Changing a nanobody against a ribosomal subunit interface protein

The target is a ribosomal subunit interface protein from Spirochaetales, or possibly one domain of it.

Target sequence: MRTDIKAVHFDLKDPTKEYLEKKFRKISYGERFIEDLHLTLTKENTSFTAEVNVHTHWGELFHLKEEAKDLVEAIDKLFDKLDYKIAKEKSKIQDHHVEKPEKE

Starting nanobody, numbered sequentially along the chain: DVQLVESGGGLVNPGGSLRLSCAASGRTMGPAAMGWFRQAPGKEREFVVAISLLGITKDAVSLEGRFTISRDNAKNTVYLQINSLRPEDTAVYYCASQGPGGPGLSANPEDYAYWGQGTLVTVSS

A model of the two together, with the target as the first chain:
């Protein structure tokens, strides 16, 4: 999994880096399904935005975004969504049904 | 299915500098912690320095900050800058990766799942 992380309008401090790395370790089960992961953390006027773009090995692209007043809270919310989305995308691929549109 | 390839070793004069590179191939660098170890002739493998995904580092205290690690996640490459080289720095230098789900920064070689073949650095005496 290729990983890129940006902090916009603020500097990541070491305690926050350690916390973020712990979050990445918890989704390590998903690393083999992800080709690229781009995380952006942005300081807004009164809040923080955490957003991620993920490109899977089978060509799916998804974007997740969370906002909170506290940076750690924004990270927590984003990684909860990310964990759920990775598990959902993994389940789709492990389903042996060939993807077939229901529309005709 | 990790392949780590070190390069940049060679013969250098005392007081010189050298930059080692470690190219990771396959799916293995990712968010993993990466490290440099070295092994001098007749000695056990020794921790040099490690770096986390976001650039937090851990150094061997005895090396007095002469060894600087960096990583380029976009290129799957780790670097070791060695300054003020001394004859006692003569060793084979190994790049190592913890792989997925590792414990983070560690000086313990048993915490590293993947190893390169090594590159020889020789400092003339």
């Amino acid at each position: 999994m290729r990983t890129d992380i940006k902090a916009v309008h603020f500097d990541l401090k070491d305690p926050t880096k350690e916390y973020l790395e712990k979050k990445f370790r918890k989704i390590s089960y998903g690393e083999r399904f992800i080709e690229d992961l781009h995380l952006t953390l942005t300081k807004e006027n009164t809040s923080f935005t955490a957003e991620v773009n993920v490109h899977t090995h089978w060509g799916e692209l998804f974007h997740l975004k969370e906002e909170a007043k506290d940076l750690v809270e924004a990270i927590d919310k984003l990684f909860d969504k990310l964990d759920y989305k990775i598990a959902k995308e993994k389940s789709k691929i492990q389903d042996h049904h060939v993807e077939k549109p229901e529309k005709e | 299915d990790v392949q780590l390839v070190e390069s940049g070793g060679g013969l250098v004069n005392p007081g010189g500098s050298l930059r080692l590179s470690c190219a990771a191939s396959g799916r293995t660098m990712g968010p993993a912690a990466m490290g440099w170890f070295r092994q001098a002739p007749g000695k056990e493998r020794e921790f040099v320095v490690a770096i986390s995904l976001l650039g937090i580092t851990k150094d061997a205290v005895s090396l007095e900050g002469r060894f600087t690690i960096s990583r380029d996640n976009a290129k799957n490459t780790v670097y070791l800058q060695i300054n003020s080289l001394r004859p006692e720095d003569t060793a084979v230098y190994y790049c190592a990766s913890q792989g997925p789900g590792g414990p983070g920064l560690s000086a313990n070689p048993e915490d590293y799942a993947y190893w390169g073949q090594g590159t020889l650095v020789t400092v003339s005496s």

All structures and binding effects described here are computed predictions, and none has been measured.

The first mutant carries S52R/L54G/G101K/P103A, and the modelled interface deteriorates sharply. In the parent, CDR2 residue Ser52 hydrogen-bonds to target Glu21, while Leu54 packs against target Ile5, Lys17, Leu20 and Glu21. Gly101 and Pro103 in CDR3 make little or no contact. The mutant has no reliable pose. Glycine removes the leucine's packing surface and arginine may crowd position 52, but their effects cannot be separated.

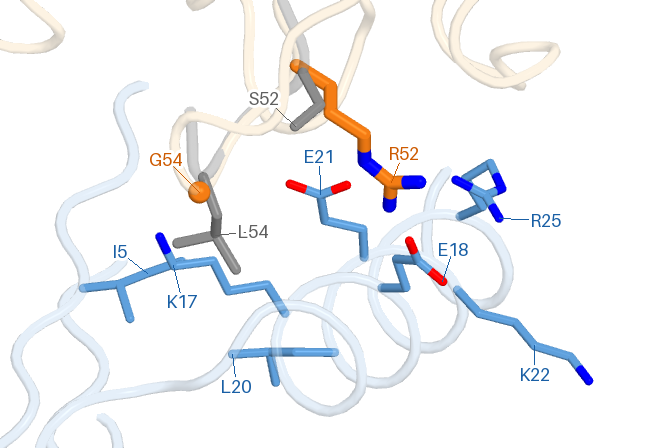
L54G and S52R laid onto the parent's pose near target Ile5, Lys17, Leu20 and Glu21, with old side chains gray, new ones orange and target residues blue. Dashes in these pictures mark polar contacts in a single prediction; the text goes by what most predictions agree on, which may be fewer bonds.

With S52H alone, the modelled interface again deteriorates badly, and the nanobody cannot be placed with confidence. Histidine can donate a hydrogen bond, but its ring probably does not fit where the small serine hydroxyl meets target Glu21. The starting design remains the parent.

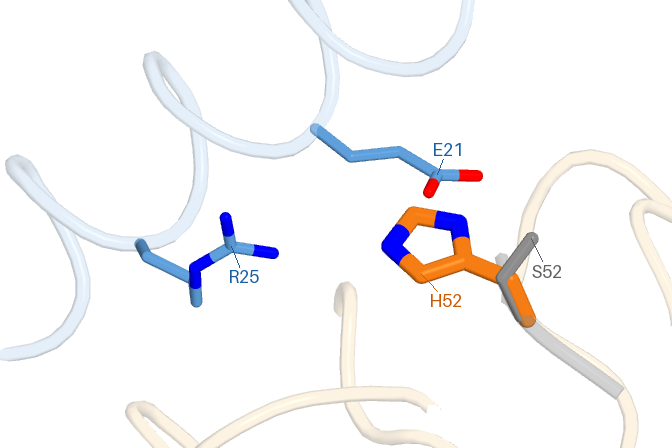
S52H laid onto the parent's pose beside target Glu21 and Arg25.

I56R, also in CDR2, improves the modelled interface. Isoleucine lies against target Lys17 and Glu18. Arginine keeps those contacts, reaches target Asp14 and forms a salt bridge with Glu21, although the nanobody's Leu53 stops packing against that glutamate. A long, positive side chain appears to suit this largely acidic stretch of helix. This mutant becomes the parent.

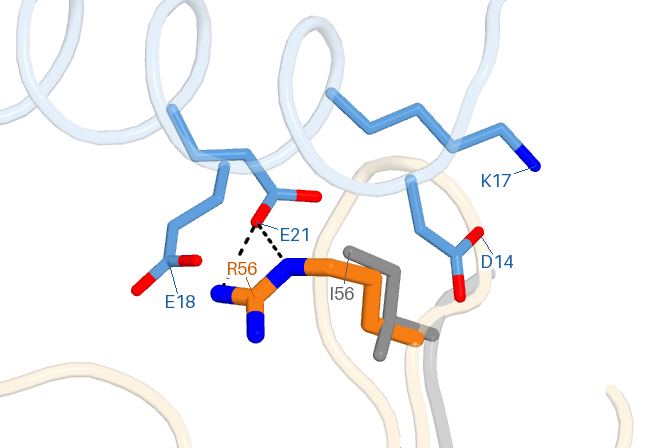
I56R with target Asp14, Lys17, Glu18 and Glu21.

Under R56M, the modelled interface deteriorates steeply. Methionine still rests on target Lys17 and Glu18, but the Asp14 contact and the Glu21 salt bridge disappear, and the pose shifts. Methionine is long and flexible too, so the missing charged tip is the likely cause. Arg56 stays.

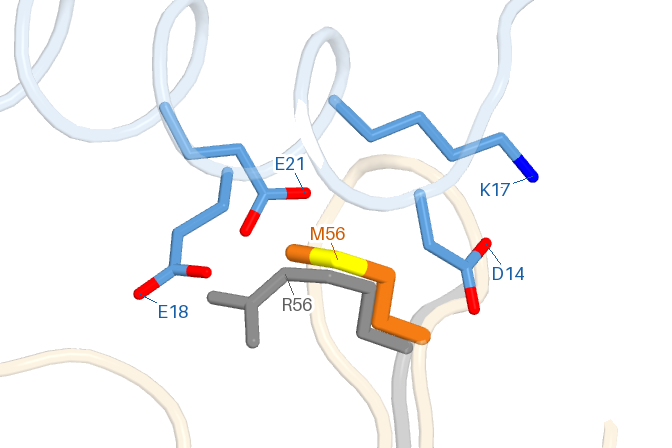
R56M with target Asp14, Lys17, Glu18 and Glu21.

The CDR2 change L53F leaves the modelled interface about level. Leucine touches Thr3 and Ile5 on a target strand and Phe24 on the helix, whereas phenylalanine keeps only the strand contacts. This mostly nonpolar patch seems to accept either hydrophobic side chain, and the parent retains leucine.

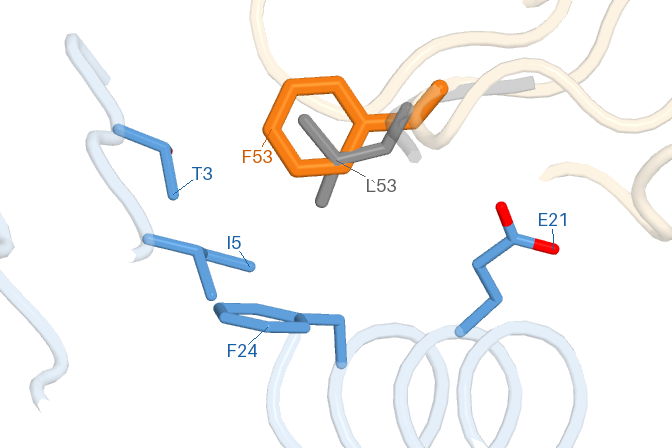
L53F with target Thr3, Ile5, Glu21 and Phe24.

Next comes G30H/R56I/G101S/G104L, and the modelled interface deteriorates greatly. Where glycines made only glancing contact, His30 in CDR1 now packs on target Glu31 and Leu104 in CDR3 on target Glu18 and Glu21. Ser101 only brushes target Arg25, and the Leu53 backbone gains a hydrogen bond to Glu21. Ile56, however, gives up the salt bridge and the Asp14 contact, a loss the added contacts apparently cannot offset. The parent is kept.

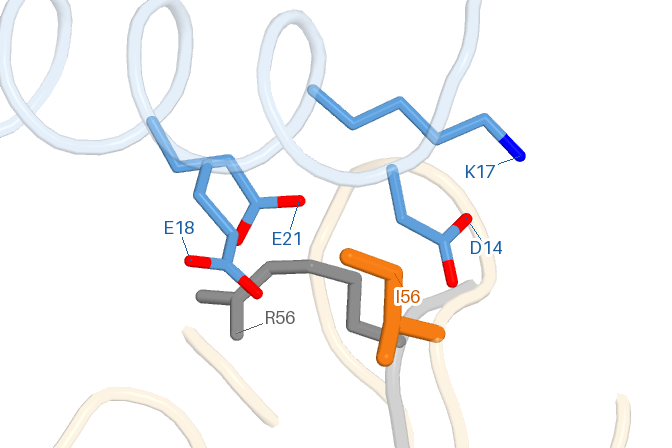
R56I with target Asp14, Lys17, Glu18 and Glu21.

P100S in CDR3 makes no appreciable difference to the modelled interface. Proline grazes target Ser28 and Glu31, and serine hydrogen-bonds to Glu31. A new hydrogen bond need not be a net gain, since both partners must give up bonds to water. The change is not carried forward.

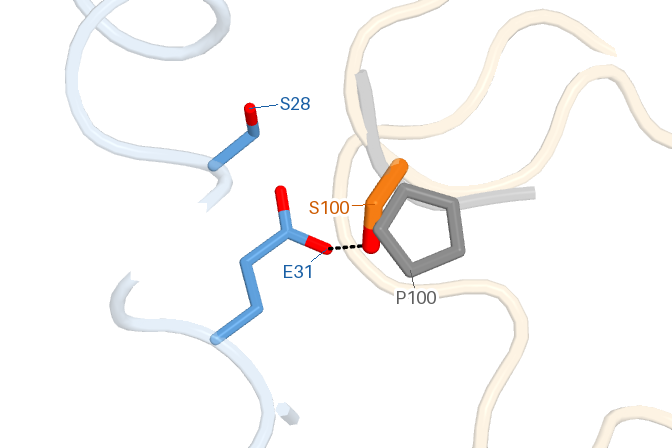
P100S with target Ser28 and Glu31.

On making R56F, the modelled interface deteriorates severely, with no dependable pose to inspect. A neutral aromatic ring cannot replace the salt bridge to target Glu21 and is probably a poor match for the surrounding carboxylates. The parent keeps its arginine.

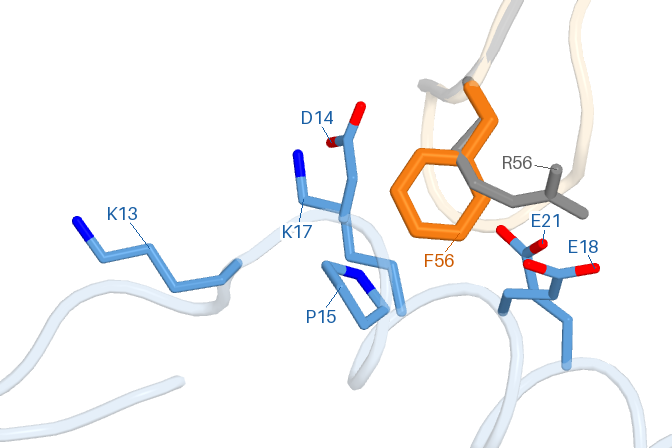
R56F laid onto the parent's pose near target Asp14, Lys17, Glu18 and Glu21.

S52K makes the modelled interface deteriorate heavily, and the binding geometry becomes uncertain. Lysine could in principle pair with target Glu21, serine's hydrogen-bond partner. Taken with the histidine result, this suggests that position 52 has too little room for a large side chain, even one of complementary charge. Ser52 is retained.

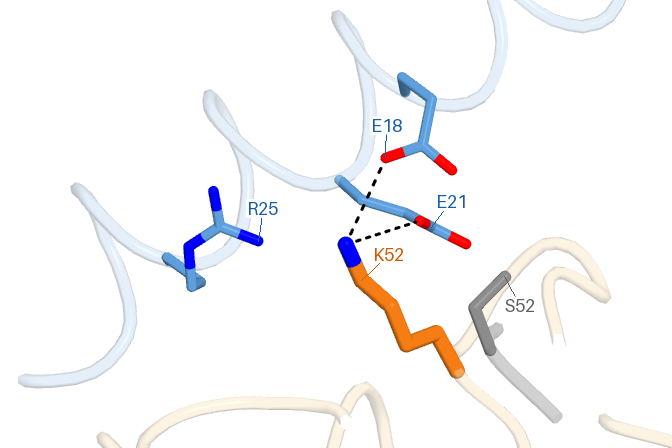
S52K with target Glu18, Glu21 and Arg25.

The modelled interface holds steady with P31S in CDR1. Proline packs against target Met1, Phe24 and Glu31, while serine offers a hydrogen bond to Glu31 instead. The lost packing and the new polar contact seem roughly to cancel, and the parent is unchanged.

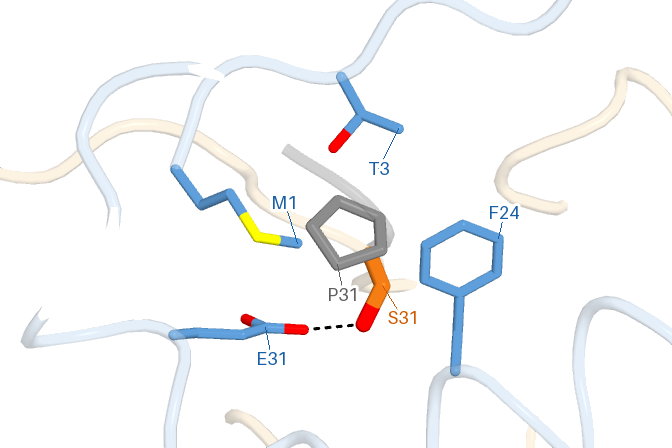
P31S with target Met1, Thr3, Phe24 and Glu31.

With P31T/A33T/S52T/L53F, the modelled interface improves. Thr31 both packs on target Phe24 and hydrogen-bonds to target Glu31. Thr52 preserves the hydrogen bond to target Glu21 and adds packing against it. Phe53 now contacts target Ile5, Glu21 and Phe24, leaving Thr3. Position 33 has no stable contact before or after, and the Leu54 backbone loses its hydrogen bond to Glu21.

Threonine pairs a hydroxyl with a methyl group, which may explain how it bonds and packs at once. Still, no single change can take the credit, and L53F alone was neutral in the earlier parent. All four are carried into the new parent.

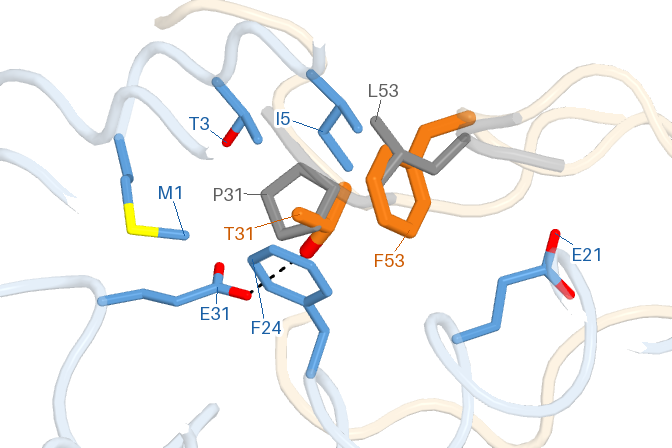
L53F and P31T with target Met1, Thr3, Ile5, Glu21, Phe24 and Glu31.

For G30K/T52S/P100R/G101L, the modelled interface deteriorates markedly. Ser52 keeps the hydrogen bond to target Glu21 without threonine's packing, and the Leu54 backbone regains its bond to that residue. Lys30 only skims target Met1 and Arg2, and Arg100 and Leu101 hardly reach target Ser28. These small contact differences do not explain so large a decline, and the mutant is set aside.

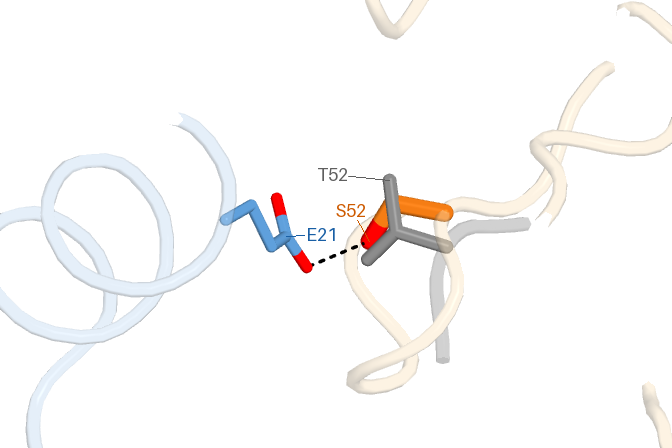
T52S beside target Glu21.

The mutant T31I/T52S/L54Y/G101A also sees the modelled interface deteriorate sharply, and it settles into no trustworthy pose. Ile31 lacks the hydroxyl that bonds to target Glu31, Ser52 lacks threonine's methyl, and tyrosine may be too bulky for Leu54's place between target Ile5 and the helix. Ala101 replaces a glycine with minimal contact. The blame cannot be assigned, and the parent stands.

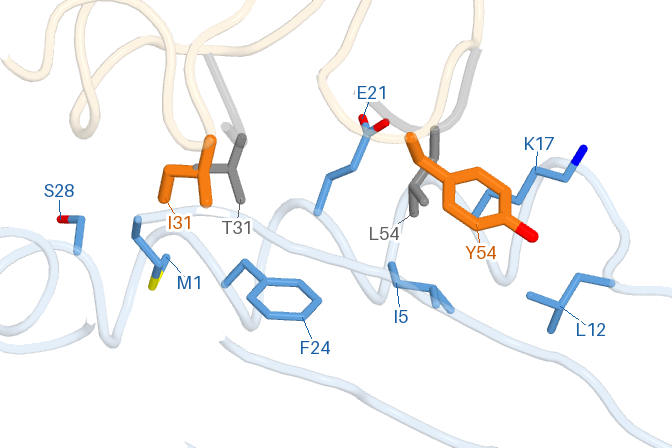
L54Y and T31I with target Ile5, Lys17, Glu21 and Phe24.

K58L in CDR2 leaves the modelled interface much as it was. Neither side chain makes lasting contact with the target, which probably explains the tolerance. Nearby, the nanobody's Arg56 gains a salt bridge to target Glu18 and loses its Asp14 contact. Lys58 is kept.

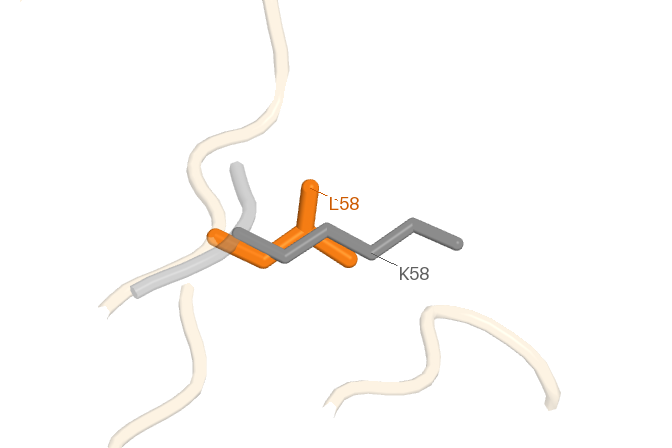
K58L, with no target residue close enough to be drawn.

When R56I is made on its own, the modelled interface deteriorates substantially. Isoleucine packs only on target Lys17 and Glu18, losing Asp14 and both the packing and the salt bridge with Glu21. The Leu54 backbone recovers its hydrogen bond to Glu21, evidently without compensating. This reversal shows that arginine still matters in the current parent, so it stays.

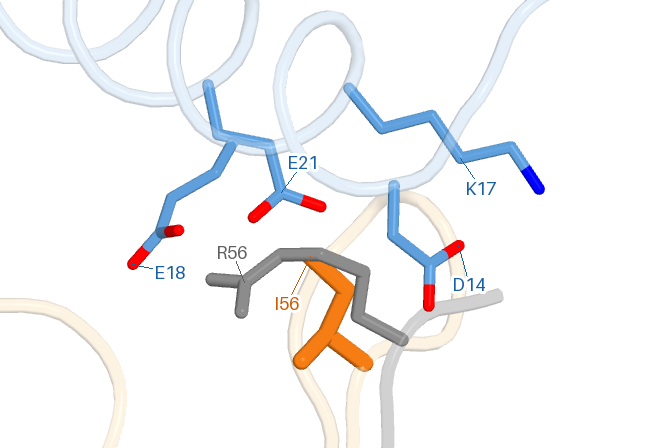
R56I with target Asp14, Lys17, Glu18 and Glu21.

T28I/T52D/F53L/P100R causes the modelled interface to deteriorate drastically, leaving the pose unresolved. Ile28 in CDR1 cannot make threonine's hydrogen bond to the backbone of target Met1, and Asp52 would put a negative charge beside target Glu21. Leu53 restores a previously tolerated residue, and Arg100 alters a marginal contact. Repulsion at position 52 is a plausible cause but is not isolated. None of these changes is kept.

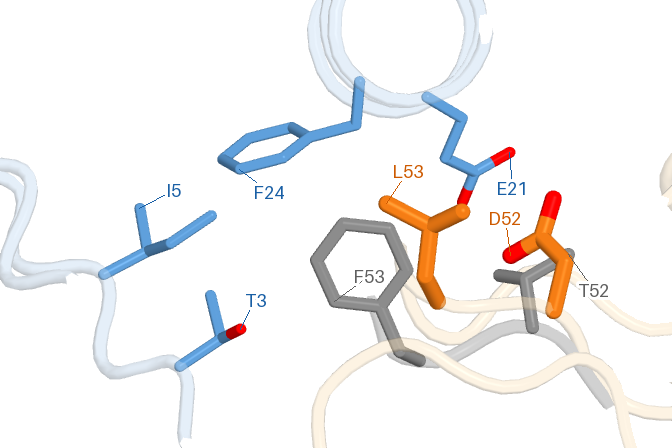
F53L and T52D laid onto the parent's pose near target Thr3, Ile5, Glu21 and Phe24.

With G30D/L54I/R56S/G104P, the modelled interface deteriorates by a wide margin, and no convincing pose emerges. Serine at 56 removes the salt bridge to target Glu21, and isoleucine at 54 reshapes the side chain that packs on target Ile5 and Leu20. Replacing the two lightly contacting glycines may also restrict their loops. Losing arginine could be enough, judging by the single changes there. The parent remains.

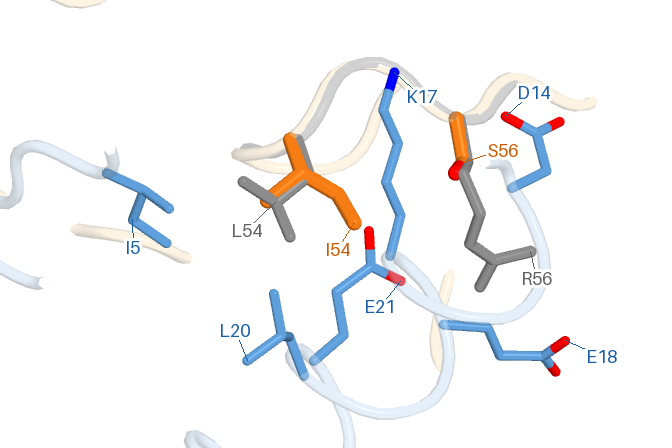
L54I and R56S laid onto the parent's pose near target Ile5, Asp14, Lys17, Leu20 and Glu21.

M29L in CDR1 has essentially no effect on the modelled interface. Neither residue holds a contact with the target, and the nanobody's Arg56 again trades its contact with target Asp14 for a salt bridge to Glu18, to no net benefit. Met29 stays.

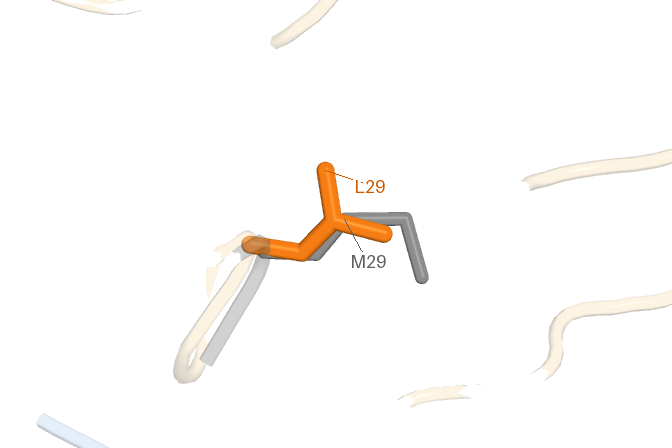
M29L, with no target residue near enough to be drawn.

The best design overall carries P31T/A33T/S52T/L53F/I56R. Its modelled interface is much improved over the start, though it is predicted with only moderate confidence.

Final sequence: DVQLVESGGGLVNPGGSLRLSCAASGRTMGTATMGWFRQAPGKEREFVVAITFLGRTKDAVSLEGRFTISRDNAKNTVYLQINSLRPEDTAVYYCASQGPGGPGLSANPEDYAYWGQGTLVTVSS

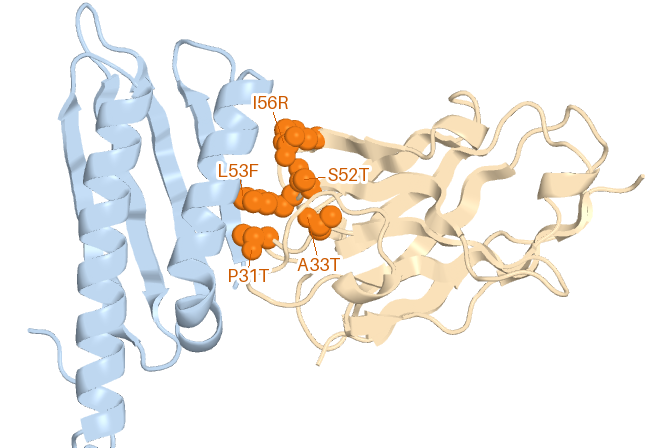
The final complex, with the target pale blue, the nanobody pale orange and side chains that differ from the start as orange spheres.

The predictions favor a binder whose CDR2 engages target Glu21 and the hydrophobic patch of Ile5, Leu20 and Phe24. The clearest preference is for arginine at binder position 56, salt-bridged to Glu21 and lying along Asp14, Lys17 and Glu18. Position 52 favors a small hydroxyl side chain, serine or threonine, that bonds to Glu21. Position 53 accepts leucine or phenylalanine. Leucine is the safest choice at 54, although it was only ever replaced alongside other changes. In CDR1 of the final design, Thr28 bonds to the backbone of target Met1, and Thr31 combines packing on Phe24 with a bond to Glu31.

The predictions argue against neutral replacements for Arg56 and against large, or probably acidic, side chains at 52. They show no gain from leucine at the noncontacting positions 29 and 58, or from serine at 31 or 100. Every mutant that replaced a glycine in CDR1 or CDR3 fared poorly, but each also changed a CDR2 contact, so the role of those glycines remains open.